# Reading the interface of a minibinder for a Brix domain protein

The surface this binder covers combines exposed leucines and aromatic side chains with acidic loops and a few basic residues. It belongs to a probable Brix domain-containing ribosomal biogenesis protein from Methanobrevibacter.

Target sequence: MLISTSRKPSQKTRKFCKNLAHATGFTSVNRGKMNMRELLLKALEVDEYNLAIVNEIKGNPSRISFYSNKGEILLTLLIGATIENEKMNIAPSQLKIVSEVDELNVLGEIFDFDLVDKAEDNYILISKSDDSPARIYFINKFGDRLNFQINVKKIIEVSND

Starting binder, 65 residues: SRREDRKAAIRILVRMYYQAGSAAELERMFERQVRENPLFSRSSPNFRQISDAFEALLSLVEERE

Predicted starting complex, target first:
Amino acid sequence: MLISTSRKPSQKTRKFCKNLAHATGFTSVNRGKMNMRELLLKALEVDEYNLAIVNEIKGNPSRISFYSNKGEILLTLLIGATIENEKMNIAPSQLKIVSEVDELNVLGEIFDFDLVDKAEDNYILISKSDDSPARIYFINKFGDRLNFQINVKKIIEVSND
Amino acid sequence: SRREDRKAAIRILVRMYYQAGSAAELERMFERQVRENPLFSRSSPNFRQISDAFEALLSLVEERE
Repeated sequence: MLISTSRKPSQKTRKFCKNLAHATGFTSVNRGKMNMRELLLKALEVDEYNLAIVNEIKGNPSRISFYSNKGEILLTLLIGATIENEKMNIAPSQLKIVSEVDELNVLGEIFDFDLVDKAEDNYILISKSDDSPARIYFINKFGDRLNFQINVKKIIEVSND
Repeated sequence: SRREDRKAAIRILVRMYYQAGSAAELERMFERQVRENPLFSRSSPNFRQISDAFEALLSLVEERE
């Protein structure tokens, strides 16, 4: 998946995109002057398929929207994220998703990772949360949870009936 | 792996997009790949995504014309 941003992103938003790319093996690119059609072509040029756009509120990464290669919106999440400098120690080609939140099972298809019932290491955990719809954790190849995590404050599903 | 196969096919599509002088030429190049390249087989688990990427590139070529 290609990761990009709104135009003129803050340093916090740039760092979030870098962390997400490192944790998943996705490619992050600067938005520059590219419009949506140019971003979708850019995704193909770096041999990715789907597109994620991160938008900010007051300089904080606050929204991530996932788009198909046809530019159709697949899912939008309102988010809060930790911004950490840490070694990821993830094998991205072997990443799996363990989900406790059915509304986010679609991330298996969007990320193109296998959705599995259990994993011991090297997986994304979509966890239930008392204060929000979900939290997304990253568990490395040693079974350790990263400090990098995404609080999902709202899930905006788009019907694709 | 399925992801690596998809990435390989998309690299070929992008190369074809830059080489094709017309939409008709790009269509013929794609049809040849579907016949001759296992990565582009209709039985491939990636075929829908590859076909969608082809249609996106075809649309861009048509706009140049």

The binder's first helix runs past the target's L44, E45, D47, E48 and D112, while its third helix meets R37, L41, L44, Y49 and K70. Nothing here is measured in a lab: the structures are computed, and each outcome reflects a model's assessment of the interface. Every step mutates the current lead, the best design so far, and is compared with it.

## Step 1: V14Y/L57K

What happens when two aliphatic binder residues become tyrosine and lysine?

Prediction: A large loss. Binder V14 rests against the target's L44 and E45, and binder L57 also covers L44. The mutant cannot be placed on the target with confidence. Added bulk and charge may both suit this hydrophobic spot poorly, but their effects cannot be separated.

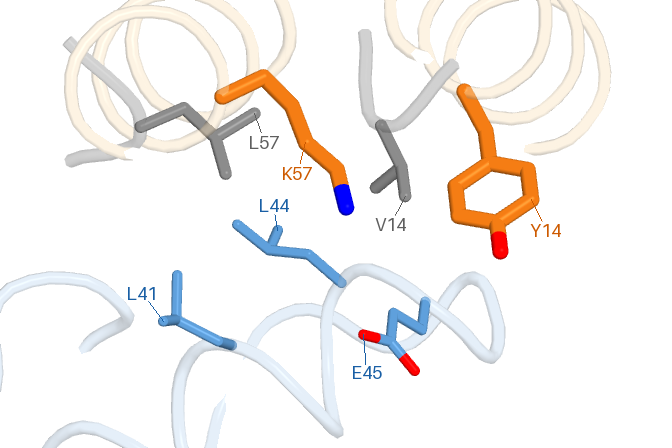
V14Y/L57K near target L41, L44 and E45, with old side chains gray, new ones orange and target residues blue. In every panel, a dashed line is a polar contact in that particular model; the text follows the consensus of the predictions, so the two can differ.

## Step 2: Y18R/Q49F

How does the binder fare with arginine at 18 and phenylalanine at 49?

Prediction: It is far less likely to bind, by the model. In the current lead, Y18 hydrogen-bonds to the target's E45, and Q49 lies against the target's Y49. No reliable bound structure emerges for the mutant, and either change could be responsible.

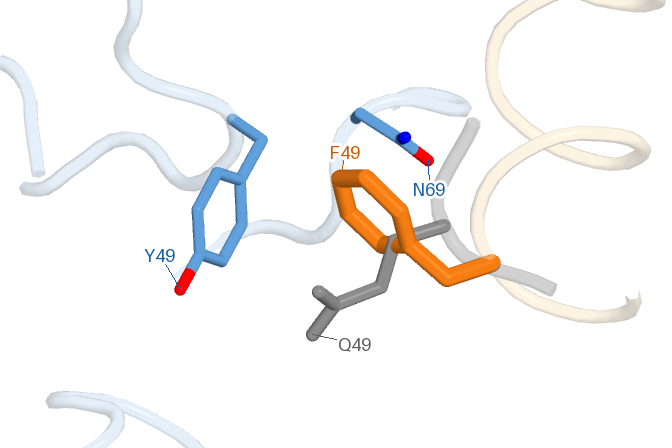
Q49F beside target Y49 and N69.

## Step 3: R3S

Can a small polar residue stand in for arginine near the start of the first helix?

Prediction: The mutation is predicted to be damaging. Binder R3 hydrogen-bonds to the backbone of target S93 and D112 and leans on D112 and F113. With serine, the binder's placement becomes uncertain, plausibly because serine lacks the reach for those contacts.

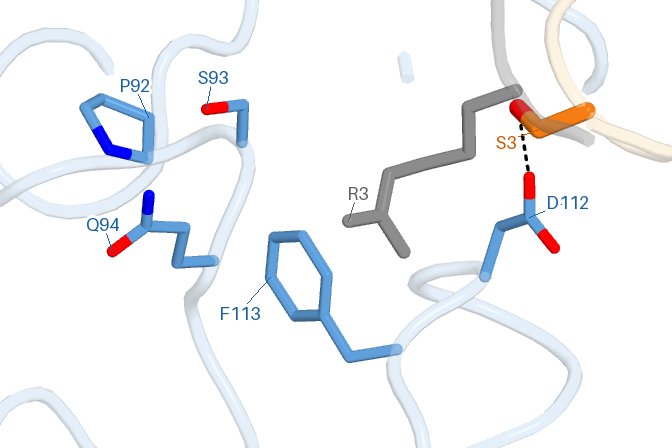
R3S with target P92, S93, Q94, D112 and F113.

## Step 4: E63P

What does proline do near the end of the third helix?

Prediction: It brings a loss. Binder E63 forms a salt bridge with target R37, whereas proline holds no lasting contact. Binder A56 now meets target N69 and binder L60 meets R37, but binder I10 leaves target Y49. The missing charge and proline's tendency to disrupt helices are both possible causes.

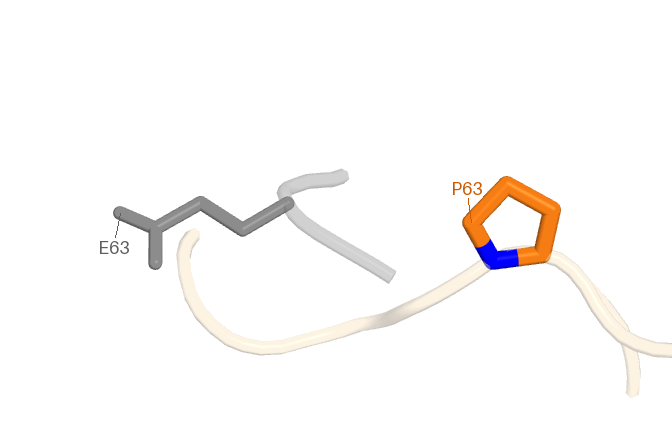
E63P, with the old binder laid onto the new pose and no target residue close enough to draw.

## Step 5: R2H

Does histidine serve as well as arginine at binder position 2?

Prediction: No, the swap is a predicted loss. R2 pairs with the target's D112 and D114, while the shorter, mostly neutral histidine keeps no steady contact. Binder R3 picks up a salt bridge to D112 but lets go of target S93 and F113. This acidic loop seems to prefer a long, positive partner.

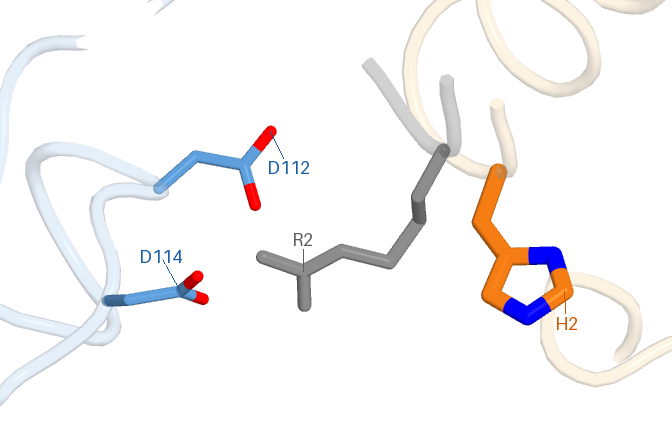
R2H beside target D112 and D114.

## Step 6: L60Y

What if a leucine on the third helix becomes tyrosine?

Prediction: A gain. Binder L60 touches only L41 on the target. Tyrosine keeps that contact, lies against target R37 and hydrogen-bonds to its backbone. The ring probably covers more nonpolar surface while the hydroxyl adds a polar anchor. L60Y is carried forward into the current lead.

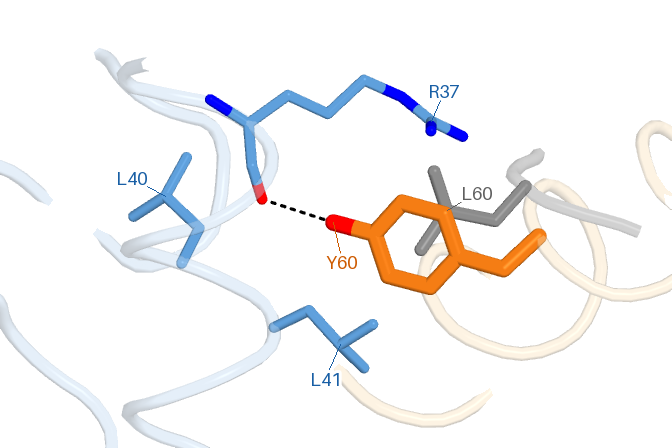
L60Y with target R37, L40 and L41.

## Step 7: R3V

How does a short, branched hydrophobe do at binder position 3?

Prediction: By the model, binding becomes less likely. R3 reaches target F113 and the backbone of D112, but valine only grazes target D47. The binder shifts, its R6 trading D112 for D47 and its K7 losing target E48. Arginine may help hold the helix in register.

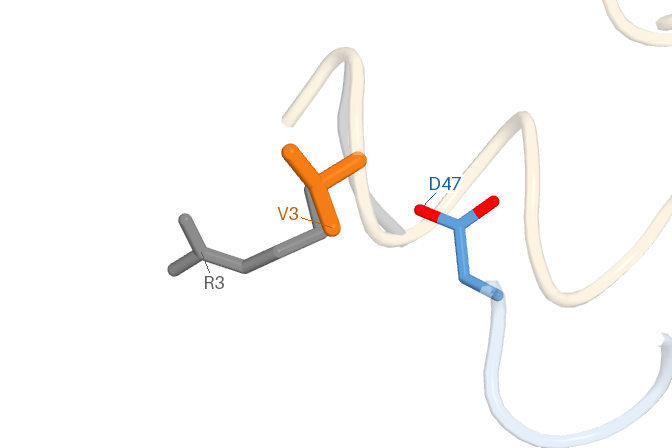
R3V near target D47, with the old binder laid onto the new pose.

## Step 8: R6Q

What follows when binder R6 becomes polar but uncharged?

Prediction: A large loss follows. R6 lies against target D112 and forms a salt bridge with it, whereas glutamine scarcely reaches D112 or target Y49. Farther off, binder Y60 loses its hydrogen bond to target R37. These changes alone do not establish why the cost is so high.

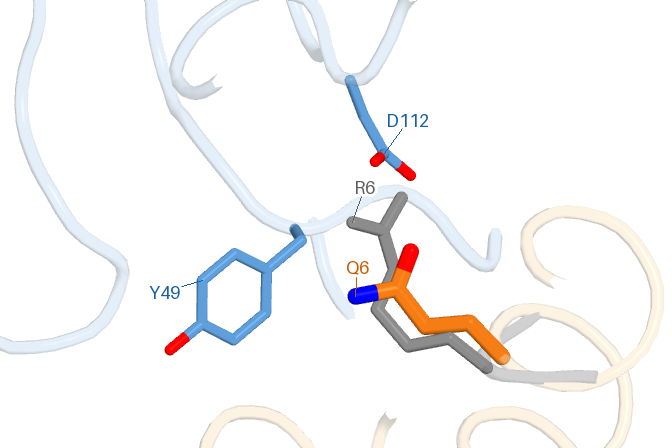
R6Q beside target Y49 and D112.

## Step 9: I10V

Does trimming a single carbon from binder I10 matter?

Prediction: Yes, it is predicted to be very damaging. Isoleucine fits against the target's L44, D47 and Y49, and valine retains only L44. Binder K7 also loses its salt bridge to target E48, and binder R11 no longer rests on D47. A snug fit here probably supports the neighboring contacts.

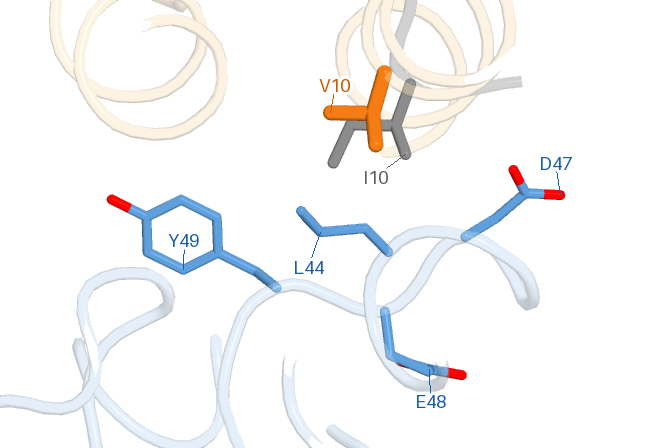
I10V among target L44, D47, E48 and Y49.

## Step 10: K7P/R11W

What happens when proline and tryptophan replace two basic residues of the first helix?

Prediction: The pair is a heavy loss. Binder K7 and R11 form salt bridges with target E48 and D47, respectively. Neither replacement keeps a stable contact, and the binder moves on the surface. Lost charge, a proline within the helix and tryptophan's bulk could each contribute.

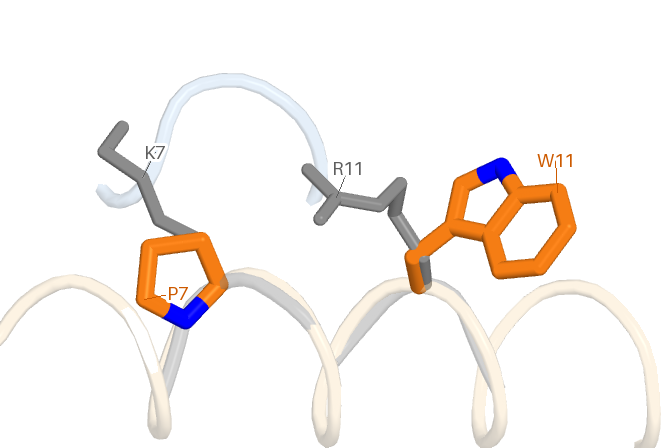
K7P/R11W, with the old binder laid onto the new pose and no target residue within drawing range.

## Step 11: Q49R

What does a positive charge do at binder position 49?

Prediction: It is predicted to be advantageous. Like glutamine, arginine lies against the target's Y49, but it also forms a salt bridge with target E109 and hydrogen-bonds to that residue's backbone. Its length and charge apparently bring another acidic site within reach. Q49R joins L60Y in the current lead.

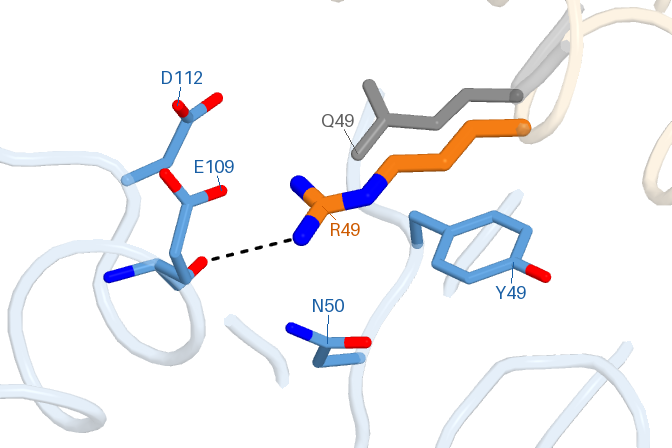
Q49R with target Y49, N50, E109 and D112.

## Step 12: I10E

Can binder position 10 take a glutamate?

Prediction: The mutant is much less likely to bind, by the model. Where isoleucine nestles against target L44, D47 and Y49, glutamate merely brushes D47, E48 and Y49. Binder R49 also loses its salt bridge to target E109. Poorer packing and repulsion from the acidic loop are likely reasons.

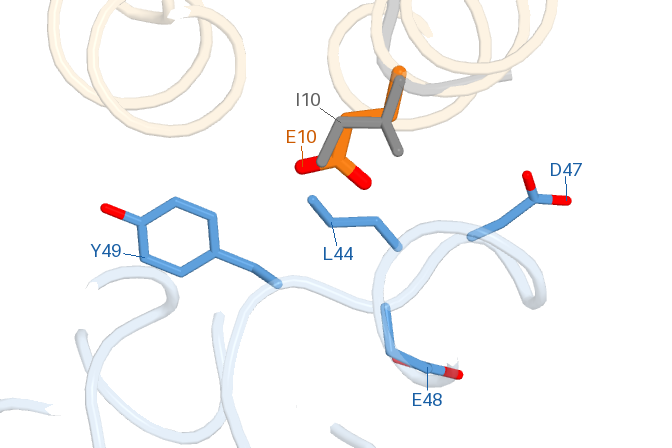
I10E among target L44, D47, E48 and Y49.

## Step 13: S51R

What comes of an arginine at position 51 of the third helix?

Prediction: It is tolerated, with essentially no change. Neither serine nor arginine makes a lasting contact with the target, which probably explains the indifference. The current lead keeps S51.

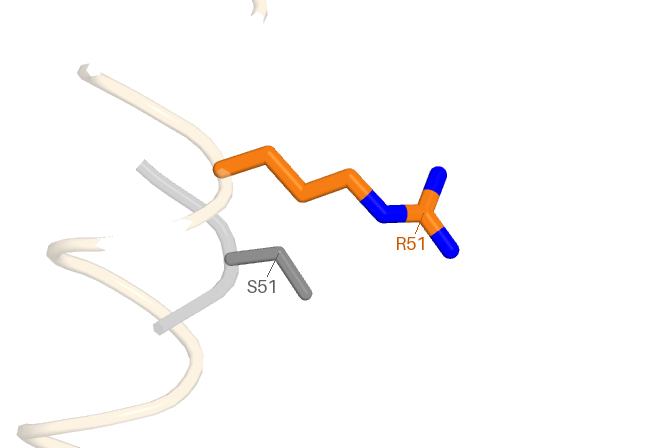
S51R, with no target residue near enough to draw.

## Step 14: R3W/R11N

How do tryptophan and asparagine perform in place of two binder arginines?

Prediction: Together they give a large loss. R3 contacts target S93, D112 and F113, and R11 pairs with target D47. Tryptophan barely reaches D47, and asparagine only skims target E45. The binder shifts, and its R2 and R6 lose their salt bridges to D112. The cost cannot be divided between the mutations.

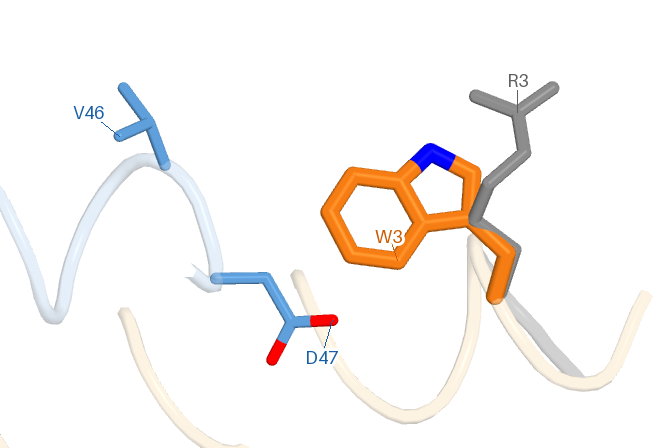
R3W near target V46 and D47, with the old binder laid onto the new pose.

## Step 15: I10N

Would a neutral polar side chain suit binder position 10?

Prediction: It is predicted to be severely damaging. Asparagine retains isoleucine's contacts with target L44 and Y49 and hydrogen-bonds to D47. However, binder K7 loses target E48 and binder R3 leaves target F113. The new hydrogen bond apparently cannot replace a well-fitted hydrophobic side chain.

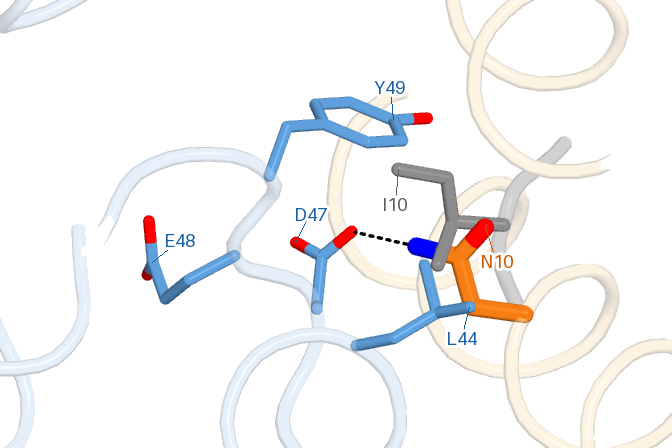
I10N among target L44, D47, E48 and Y49.

## Step 16: R6L/S51R

What results from leucine at binder position 6 together with arginine at 51?

Prediction: The result is a gain. R6 forms salt bridges with target E48 and D112 and hydrogen-bonds to the backbone of D47. Leucine only lightly touches target Y49 and D112, and R51 has no steady partner. Since S51R alone changes little, R6L is the likelier source, though the contacts do not explain the benefit. Both mutations enter the current lead.

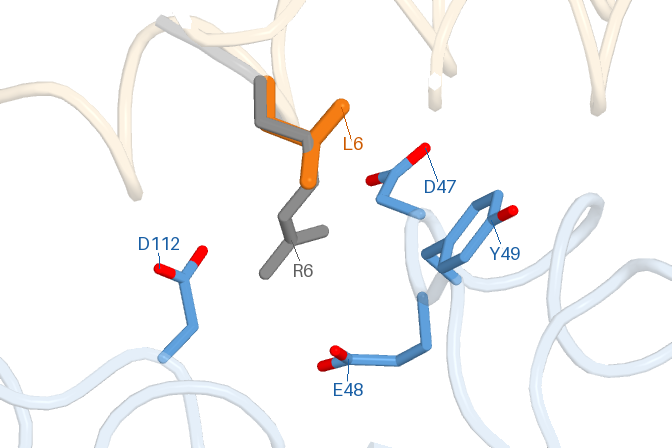
R6L with target D47, E48, Y49 and D112.

## Step 17: I10D

How does aspartate fare at binder position 10?

Prediction: A steep loss. The model finds no dependable binding arrangement once isoleucine's packing against target L44, D47 and Y49 is removed. Aspartate presumably fills the site poorly and brings negative charge close to target D47 and E48.

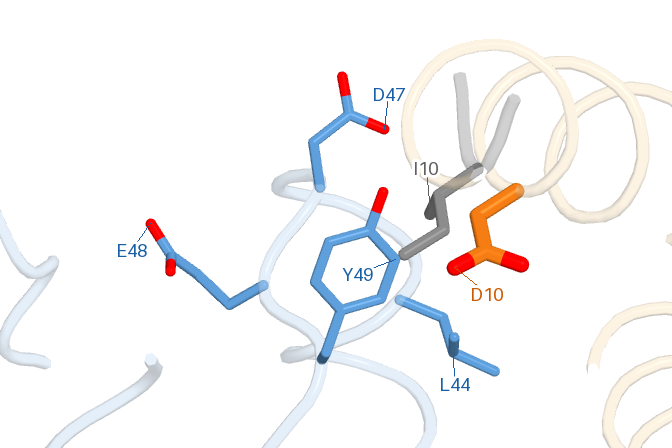
I10D among target L44, D47, E48 and Y49.

## Step 18: R2Y

What does an aromatic ring offer at binder position 2?

Prediction: It makes binding far less likely, by the model. R2's salt bridge to target D112 disappears, and tyrosine finds no lasting contact. Salt bridges form from binder R48 to target E109 and binder D52 to target K70, but binder A53 leaves target L44. As with histidine, the missing positive charge is a plausible cause.

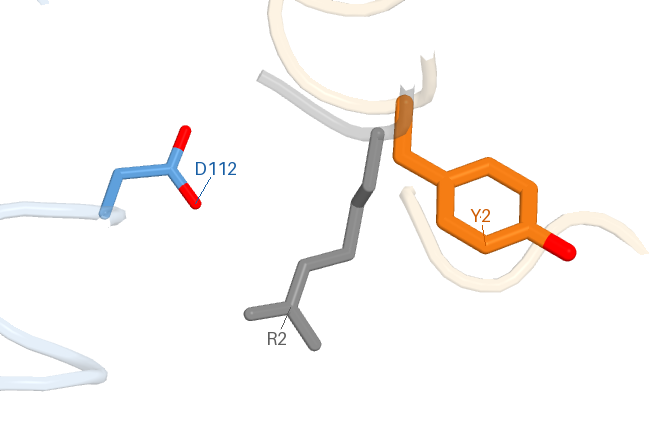
R2Y beside target D112.

## Step 19: R3N/I10L

What happens with asparagine at binder position 3 and isoleucine's isomer at 10?

Prediction: The combination is predicted to be damaging. R3 rests on target D112 and F113, while asparagine hardly touches D112. Leucine preserves isoleucine's contacts with target L44, D47 and Y49 and adds E48. That casts suspicion on R3N, but neither mutation is tested alone.

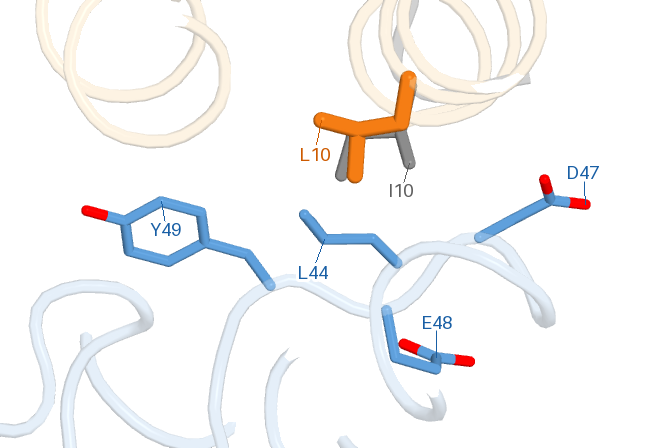
I10L among target L44, D47, E48 and Y49.

## The final design: R6L/Q49R/S51R/L60Y

The best design overall comes from step 16. It is a large predicted gain over the start, and its interface is modelled with confidence.

Final sequence: SRREDLKAAIRILVRMYYQAGSAAELERMFERQVRENPLFSRSSPNFRRIRDAFEALLSYVEERE

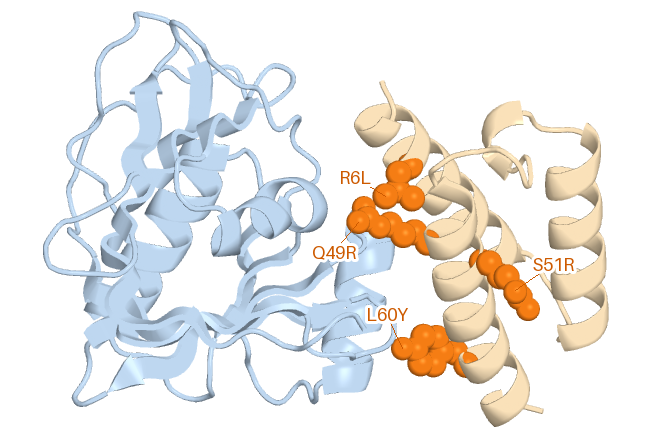
The final complex, with the target pale blue, the binder pale orange and side chains that differ from the start as orange spheres.

## What this target wants from a binder

The predictions favor a hydrophobic center over the target's L44, supplied by binder I10, V14, A53 and L57. Position 10 is especially demanding: it prefers isoleucine to smaller, polar or acidic side chains, and leucine remains unresolved.

Around that center, they favor long, basic side chains facing the acidic loops. Binder R2 pairs with target D112, and binder R3 rests on D112 and F113. Binder R49 lies against target Y49, hydrogen-bonds to the backbone of E109 and, in the final model, forms its salt bridge with D112. Binder K7 and R11 pair with target E48 and D47, though they are only tested in double mutants.

Near the target's R37, the model prefers tyrosine at binder position 60, which also covers target L41, and glutamate over proline at 63. Hydrogen bonds from binder Y18, D52 and S59 to target E45, Y49 and R37, respectively, complete the rim.

The predictions argue against disturbing the hydrophobic center, replacing R2 or R3, or putting proline in the contacting helices. Yet not every salt bridge is needed: the best design has leucine at binder position 6, even though glutamine there is a large predicted loss in an earlier lead.